# Refining a helical minibinder against SsrA-binding protein

The surface covered by the binder ran across several strands of the target and onto the neighbouring loops and helices, mixing aromatic and aliphatic side chains with charged ones. The target was SsrA-binding protein from Actinomycetota, and the binder was a 63-residue minibinder with two helices. All structures and outcomes here were computed, and none was measured.

Target sequence: MSEANDRTVATNRRARHAFDLLDTWEAGLVLRGSEVKSLRDAKVQITESFGRPENGEIWLLGLHISPYSMSGGEGMGHDPDRPRKLLLHRAEIRRITERMNLEGLSLIPLRLYFKAGHAKVEIALARGRKLHDKRQALARREADREADRAMARGRRR

Starting binder: EEEFSEEERAEIAEMFYKLFKTAAKEIKRLAKKGGSKETKKQIKQLKEFARFSKNGYKELISQ

In silico complex, binder last:
């Protein structure tokens, strides 16, 4: 993960709370001109996105890049939610895909940034984690009690 | 020892909800492509991710 001279556009601050983050990679991001302009204005939502392998490539789904309304007709046409291909070395694609399949892992973007004028995304293999155990335990017990009370009402004794 | 503020809970819950919606949309797309073995495998993996996301959401909104 490089901090020097990079311009961060978006950070997935919530990822570390919901996932145990494992290996990471830097990937390029295939964008249209209007999408690049929107990114430079930080008009992007990264926290709802995840990566998925398909047809020997890795695609980032749910990445929302707002339309750039000032770009004229051609820029007005990009689908803000279109899947976007990640640029990775072929060996990286194979390794990521194999680990996702074998270990049941997800692929989560952590940070979107510009590096030497090129859009990059830091992606991580991720395993869902237990949320704060104390709060989860209380919520589970309350849900169980609510279900028990509903069943008791339904039977009437 | 509270690790999640109420704001953090809400943000994480929203993340889970939106991840679930994105996965559900992709599952629908793949189902229309037909029933190849690879597509069915991908749908299964997406359903597991969607279930994880929905369960995370439900746990956070219940308290």
């Amino acid at each position: 993960m490089s901090e020097a001279n990079d311009r961060t556009v978006a950070t997935n601050r919530r990822a570390r709370h919901a996932f145990d983050l494992l290996d990471t990679w830097e990937a390029g991001l295939v964008l249209r001109g209007s999408e690049v302009k929107s990114l430079r204005d930080a008009k992007v939502q990264i926290t709802e996105s995840f990566g998925r392998p398909e047809n020997g490539e890795i695609w980032l789904l749910g990445l929302h890049i707002s339309p750039y309304s000032m770009s004229g007709g051609e820029g007005m046409g990009h689908d803000p939610d279109r899947p976007r291909k990640l640029l990775l070395h072929r060996a990286e694609i194979r390794r990521i895909t194999e680990r996702m399949n074998l270990e049941g892992l997800s692929l989560i973007p952590l940070r979107l940034y510009f590096k030497a004028g090129h859009a990059k995304v830091e992606i991580a293999l991720a395993r869902g984690r237990k949320l704060h155990d104390k709060r989860q335990a209380l919520a589970r017990r309350e849900a169980d009690r609510e279900a028990d009370r509903a069943m008791a009402r339904g039977r009437r004794r | 020892e509270e690790e999640f503020s109420e704001e953090e809970r809400a943000e994480i819950a929203e993340m889970f909800y939106k991840l679930f919606k994105t996965a559900a949309k992709e599952i629908k797309r793949l189902a229309k492509k037909g029933g190849s073995k690879e597509t069915k495998k991908q749908i299964k993996q997406l359903k597991e991710f969607a279930r994880f996301s929905k369960n995370g959401y439900k746990e956070l909104i219940s308290q």

Each mutant was built on the best design so far and compared with it. Residues belong to the binder unless marked as the target's.

## 1. E6D/E14R

E6 and E14, both in helix 1, had no steady contact with the target. The mutant ranked higher and was carried forward. Neither new side chain made a steady contact either, although L30 now rested against the target's R52. The contacts did not clearly explain the gain.

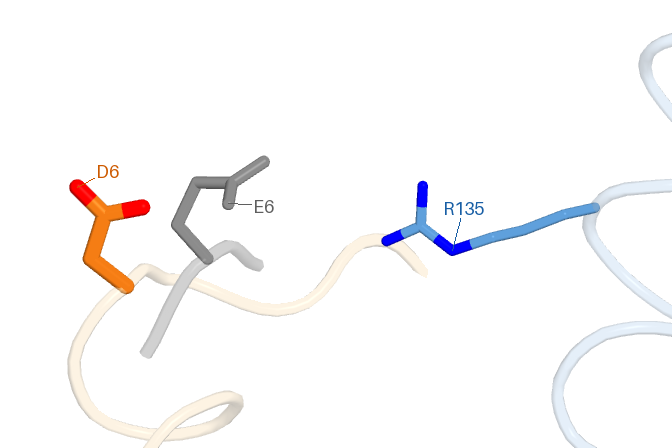
E6D near the target's R135, with the old side chain gray, the new one orange and target residues blue. In every panel, a dashed line is a polar contact in that particular model; the text counts only contacts that most of the models share.

## 2. L46Y

L46, in helix 2, lay against the target's F50 and R52. Tyrosine ranked far lower. It kept both partners, but L30 and Q42 lost the target's R52, and F49 lost the target's I108. The larger ring probably crowded a site that leucine already fitted.

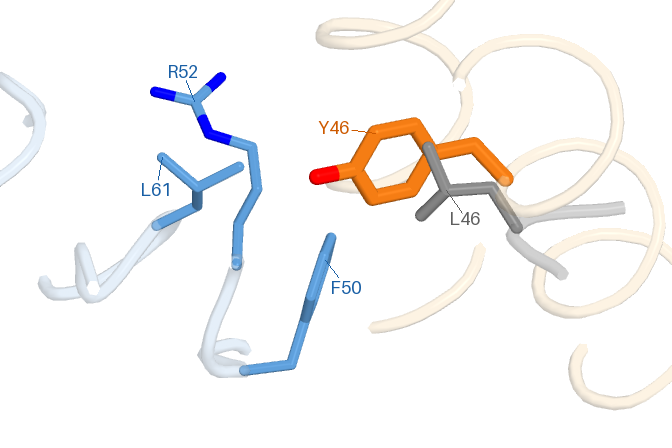
L46Y beside the target's F50, R52 and L61.

## 3. E2W/E11R/F16M/L46F

E2, in the opening loop, grazed the target, while E11 formed a salt bridge with the target's R14. F16 touched the target's A18 and L131, and L46 the target's F50 and R52. This mutant ranked lower. R11 put like charges together, M16 lost the target's L131, and a ring at 46 again came with lost neighbouring contacts. Any of these could have contributed.

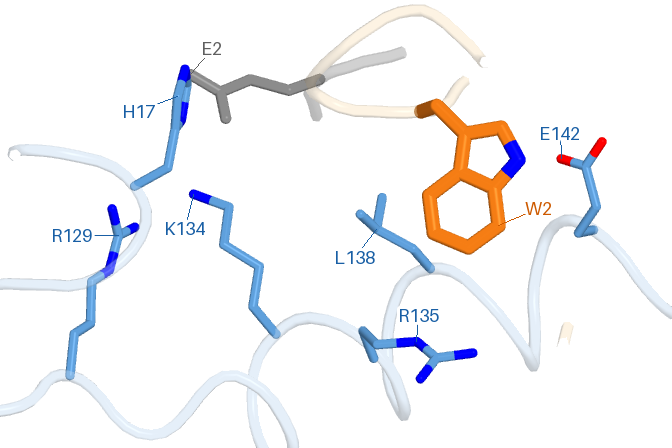
E2W with the target's H17, R129 and K134.

## 4. L19F

L19, in helix 1, met the target's F19, E48 and S49. Phenylalanine ranked higher and was kept. It held those contacts and also reached the target's F50, probably filling the space between the target's aromatic rings better.

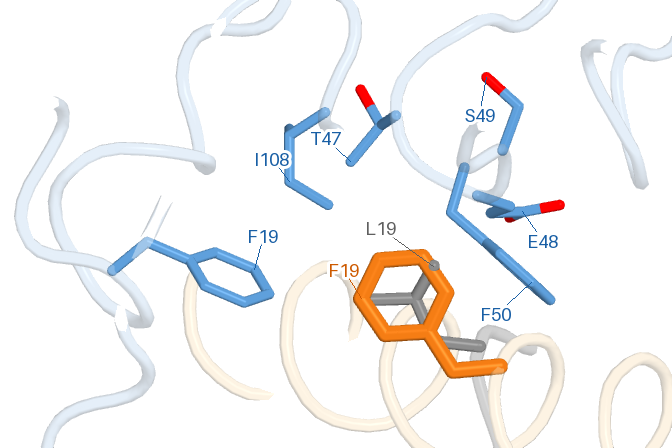
L19F among the target's F19, E48, S49 and F50.

## 5. K33Y/K41S/F49I/F52M

K33 paired with the target's E54, and K41 touched the target's N101. In helix 2, F49 covered the target's F19, F50 and S106, and F52 the target's A18, F19, G128 and R129. The combination ranked far lower. The binder shifted, the salt bridge vanished, and I49 and M52 covered less surface. Losing the rings was a plausible cause, though no edit was tested alone.

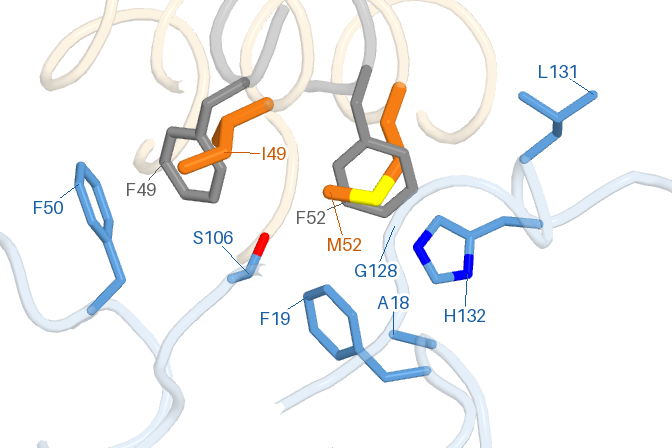
F52M and F49I near the target's F19, F50 and G128.

## 6. F19H/E26Q/R29M/Q63M

F19 sat by the target's aromatic pair. E26 and R29 formed salt bridges with the target's R52 and E54 respectively, and the terminal Q63 hydrogen-bonded to the target's R135. The result ranked lower. H19 bonded to the backbone of the target's S49 but lost the target's F19, and the other edits removed their polar links. The new bond apparently could not offset these losses.

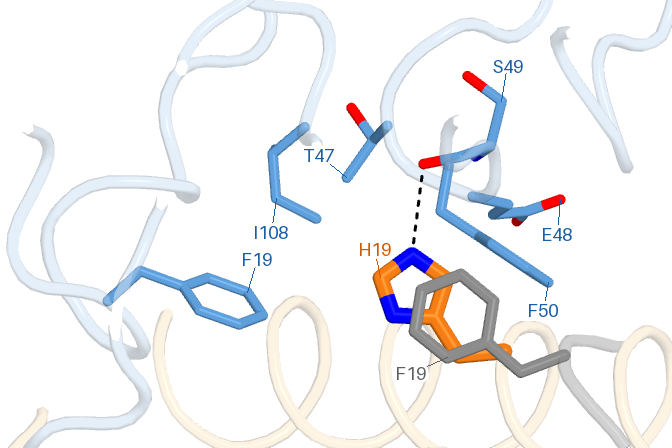
F19H with the target's F19, S49 and F50.

## 7. F16L/L30M

F16 rested on the target's A18 and L131, while L30 only brushed the target's R52 and E54. The ranking hardly moved, and neither edit was kept. L16 nearly lost contact, whereas M30 settled against the target's R52. The effects may have cancelled, or both may have been small.

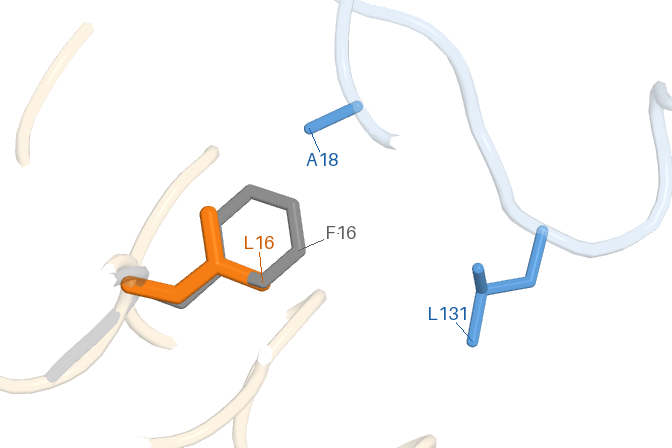
F16L beside the target's A18 and L131.

## 8. E2F

E2 had no steady partner at this stage. Phenylalanine ranked about the same and was left out. Its ring reached the target's H17, but a contact from a probably mobile terminus seemed to add little.

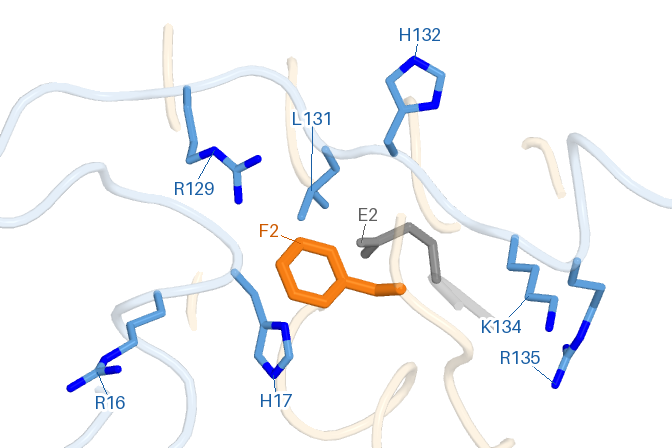
E2F near the target's H17, R129 and K134.

## 9. K33R

K33, late in helix 1, formed a salt bridge with the target's E54. The mutant ranked level with the best design so far, which stayed in place. Arginine preserved the bridge, suggesting that either positive side chain served.

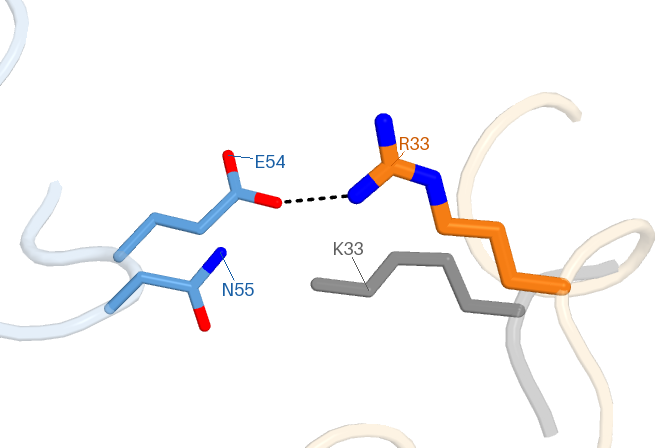
K33R with the target's E54 and N55.

## 10. I12N/F19Q

I12 lay on the target's R14 and H17, and F19 spanned the target's F19, E48, S49 and F50. This pair ranked far lower. The binder moved, N12 barely reached the target's R14, and Q19 kept only the target's E48. Polar amides were probably poor substitutes for this nonpolar packing.

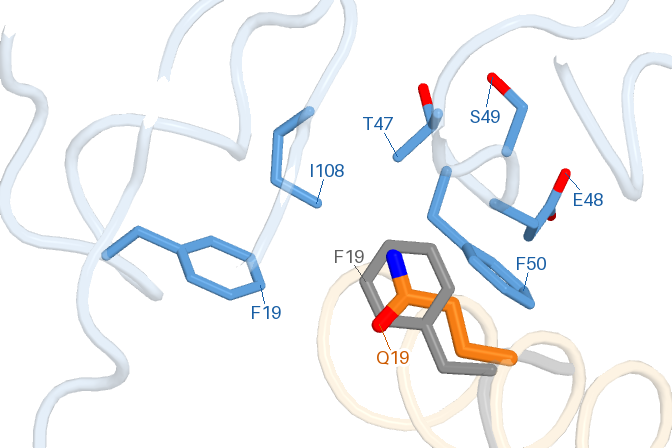
F19Q among the target's F19, E48 and F50.

## 11. I12L/E26D/Q42T/E59Y

I12 touched the target's R14 and H17, and E26 paired with the target's R52 but lay near the target's acidic E54. Q42 hydrogen-bonded to the backbone of the target's P53, and E59 to the target's H132. The mutant ranked higher, and all four edits were carried forward.

L12 and T42 preserved the old contacts. The shorter D26 kept the salt bridge without the close approach to like charge, and Y59 lay against the target's L131. E38 also gained backbone hydrogen bonds to the target's N55 and G56. Less repulsion and more packing may both have helped, but no edit could be singled out.

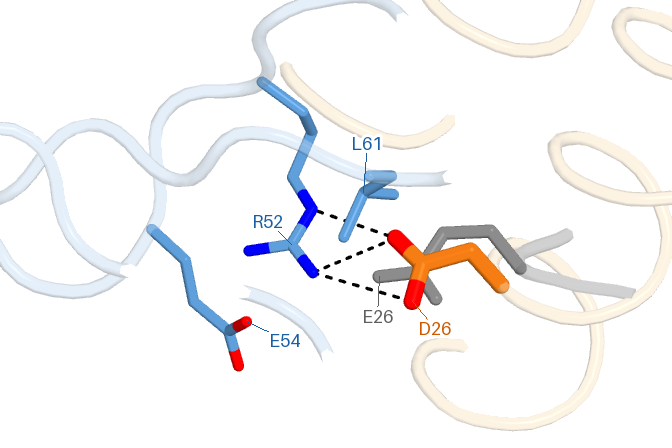
E26D with the target's R52, E54 and L61.

## 12. L12F/F19L/E38R/E48D

L12 touched the target's R14 and H17, and F19 the target's aromatic pair. E38 bonded to the target's N55 and G56, while E48 skimmed the target's G104. These edits ranked lower. F12 kept its partners, but L19 lost both rings and R38 made no steady contact. The loss at 19 agreed with mutant 4, though the other edits may have shared the cost.

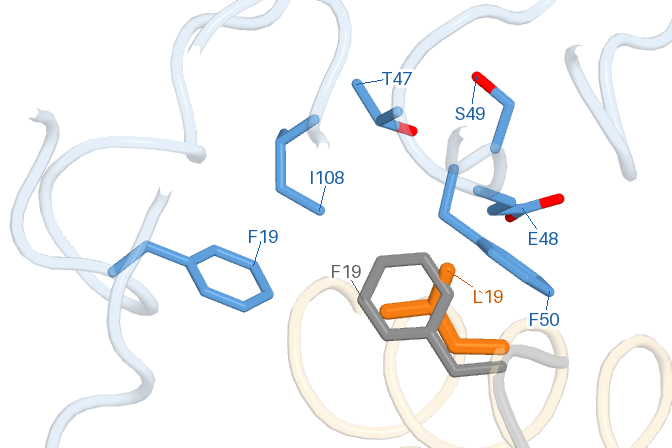
F19L beside the target's F19, E48, S49 and F50.

## 13. A23K/K33E/F49Y/Y59T

A23 just reached the target's F50, and K33 paired with the target's E54. F49 lay on the target's F19, F50 and S106, and Y59 on the target's L131. The mutant ranked far lower. Its placement was too uncertain for contacts to be read. Crowding at 23 or charge repulsion at 33 remained only guesses.

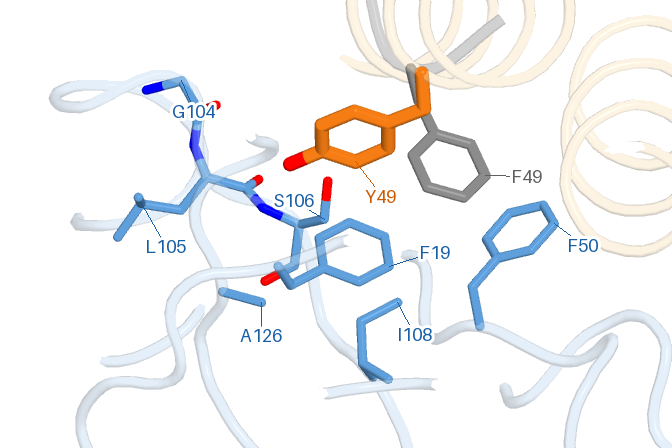
F49Y laid onto the earlier design's pose, with the target's F19, F50 and S106.

## 14. E3N

E3, in the opening loop, formed a salt bridge with the target's R141. Asparagine ranked much the same and was not adopted. It touched the target's K134 instead, so this peripheral bridge appeared dispensable.

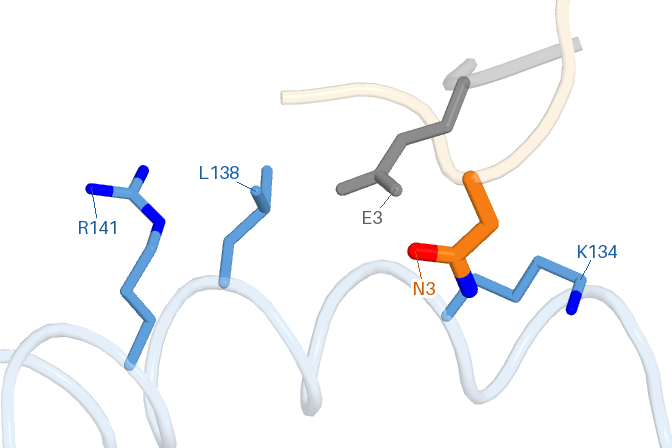
E3N near the target's K134, L138 and R141.

## 15. M15W

M15, in helix 1, leaned on the target's T47. Tryptophan ranked lower. It spread across the target's R14, A15, A18, T47 and E48 and bonded to the backbone of that threonine. However, F4 lost the target's H17, L12 lost the target's R14, and the binder's R14 lost its bridge to the target's E48. The bulky ring probably gained contacts at its neighbours' expense.

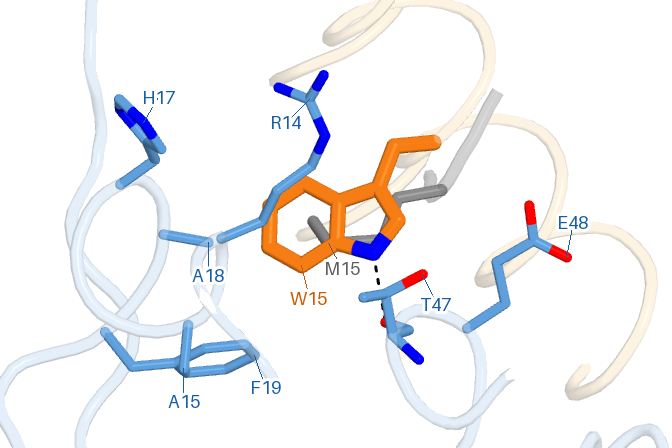
M15W among the target's R14, A18, T47 and E48.

## 16. F19V/L46M

Both F19 and L46 lay against the target's F50, one from each helix. Together the edits ranked far lower. M46 kept its partners, but V19 lost the target's F19 and S49. Valine was likely too short, although methionine could not be cleared.

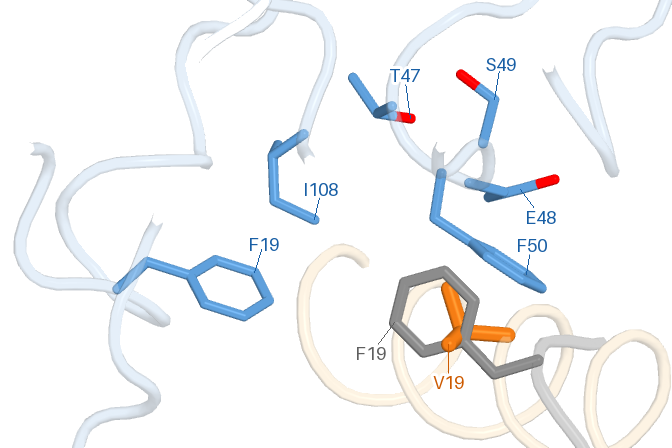
F19V with the target's F19, E48 and F50.

## 17. G56V

The binder's G56, in helix 2, made glancing contact with the target's L131. Valine ranked far lower. It still only grazed that leucine, while Y59 and L60 both lost hold of it. The branched side chain may have wedged the helix away where glycine allowed a close approach.

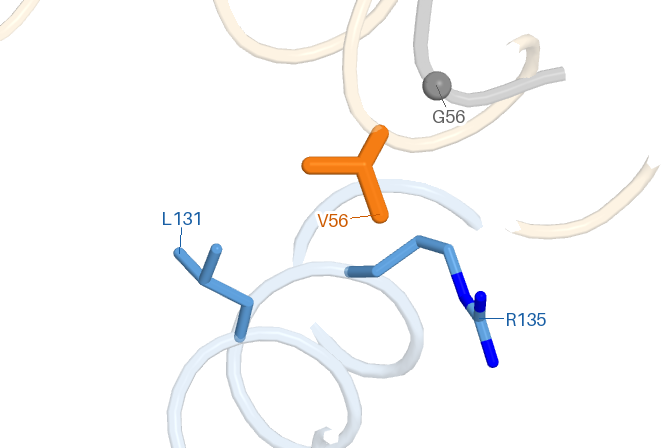
G56V beside the target's L131 and R135.

## 18. E11D/L12R

E11 paired with the target's R14, and L12 covered the target's R14 and H17. The mutant ranked far lower. D11 kept the salt bridge, while R12 hydrogen-bonded to the target's H17 but left the target's R14. A positive charge beside that arginine was the likelier problem, though it was not tested alone.

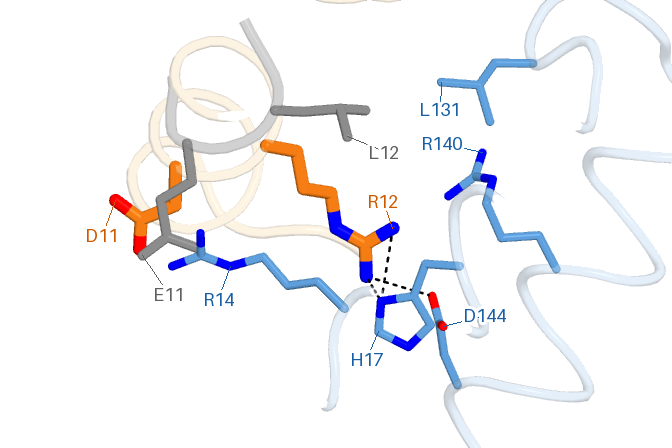
L12R and E11D near the target's R14 and H17.

## The resulting design and what the target favored

Mutant 11 was the overall best. It carried E6D/I12L/E14R/L19F/E26D/Q42T/E59Y and ranked far higher than the start, with a confidently predicted interface.

Final binder: EEEFSDEERAELARMFYKFFKTAAKDIKRLAKKGGSKETKKTIKQLKEFARFSKNGYKYLISQ

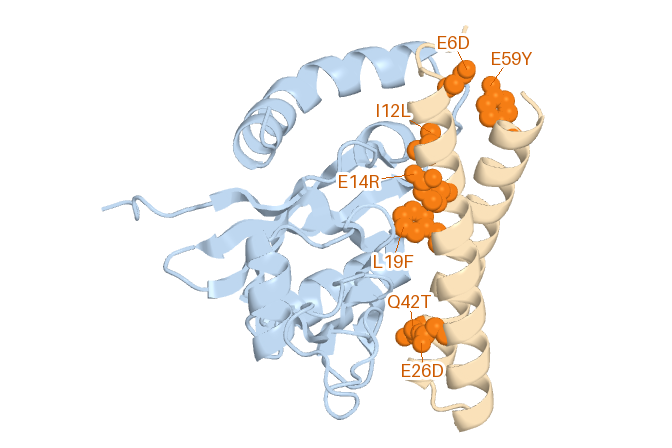
The whole final complex, with the target pale blue, the binder pale orange and side chains differing from the start as orange spheres.

The predictions favored a fitted nonpolar core over the target's F19 and F50. Phenylalanine at 19 and leucine at 46 had the clearest support, with phenylalanines at 49 and 52 supported only by combined edits. Farther out, they favored an aliphatic residue at 12, methionine over tryptophan at 15, and glycine at 56, which let Y59 and L60 reach the target's L131.

Around this core, the favored designs matched the target's charges, with acids at 11 and 26 facing the target's R14 and R52, and basic residues at 29 and 33 facing the target's E54. Single edits in the opening loop made little difference. The predictions argued against polar or small residues at 19, positive charge beside the target's R14, and extra bulk at 15, 46 or 56, even when that bulk added contacts of its own.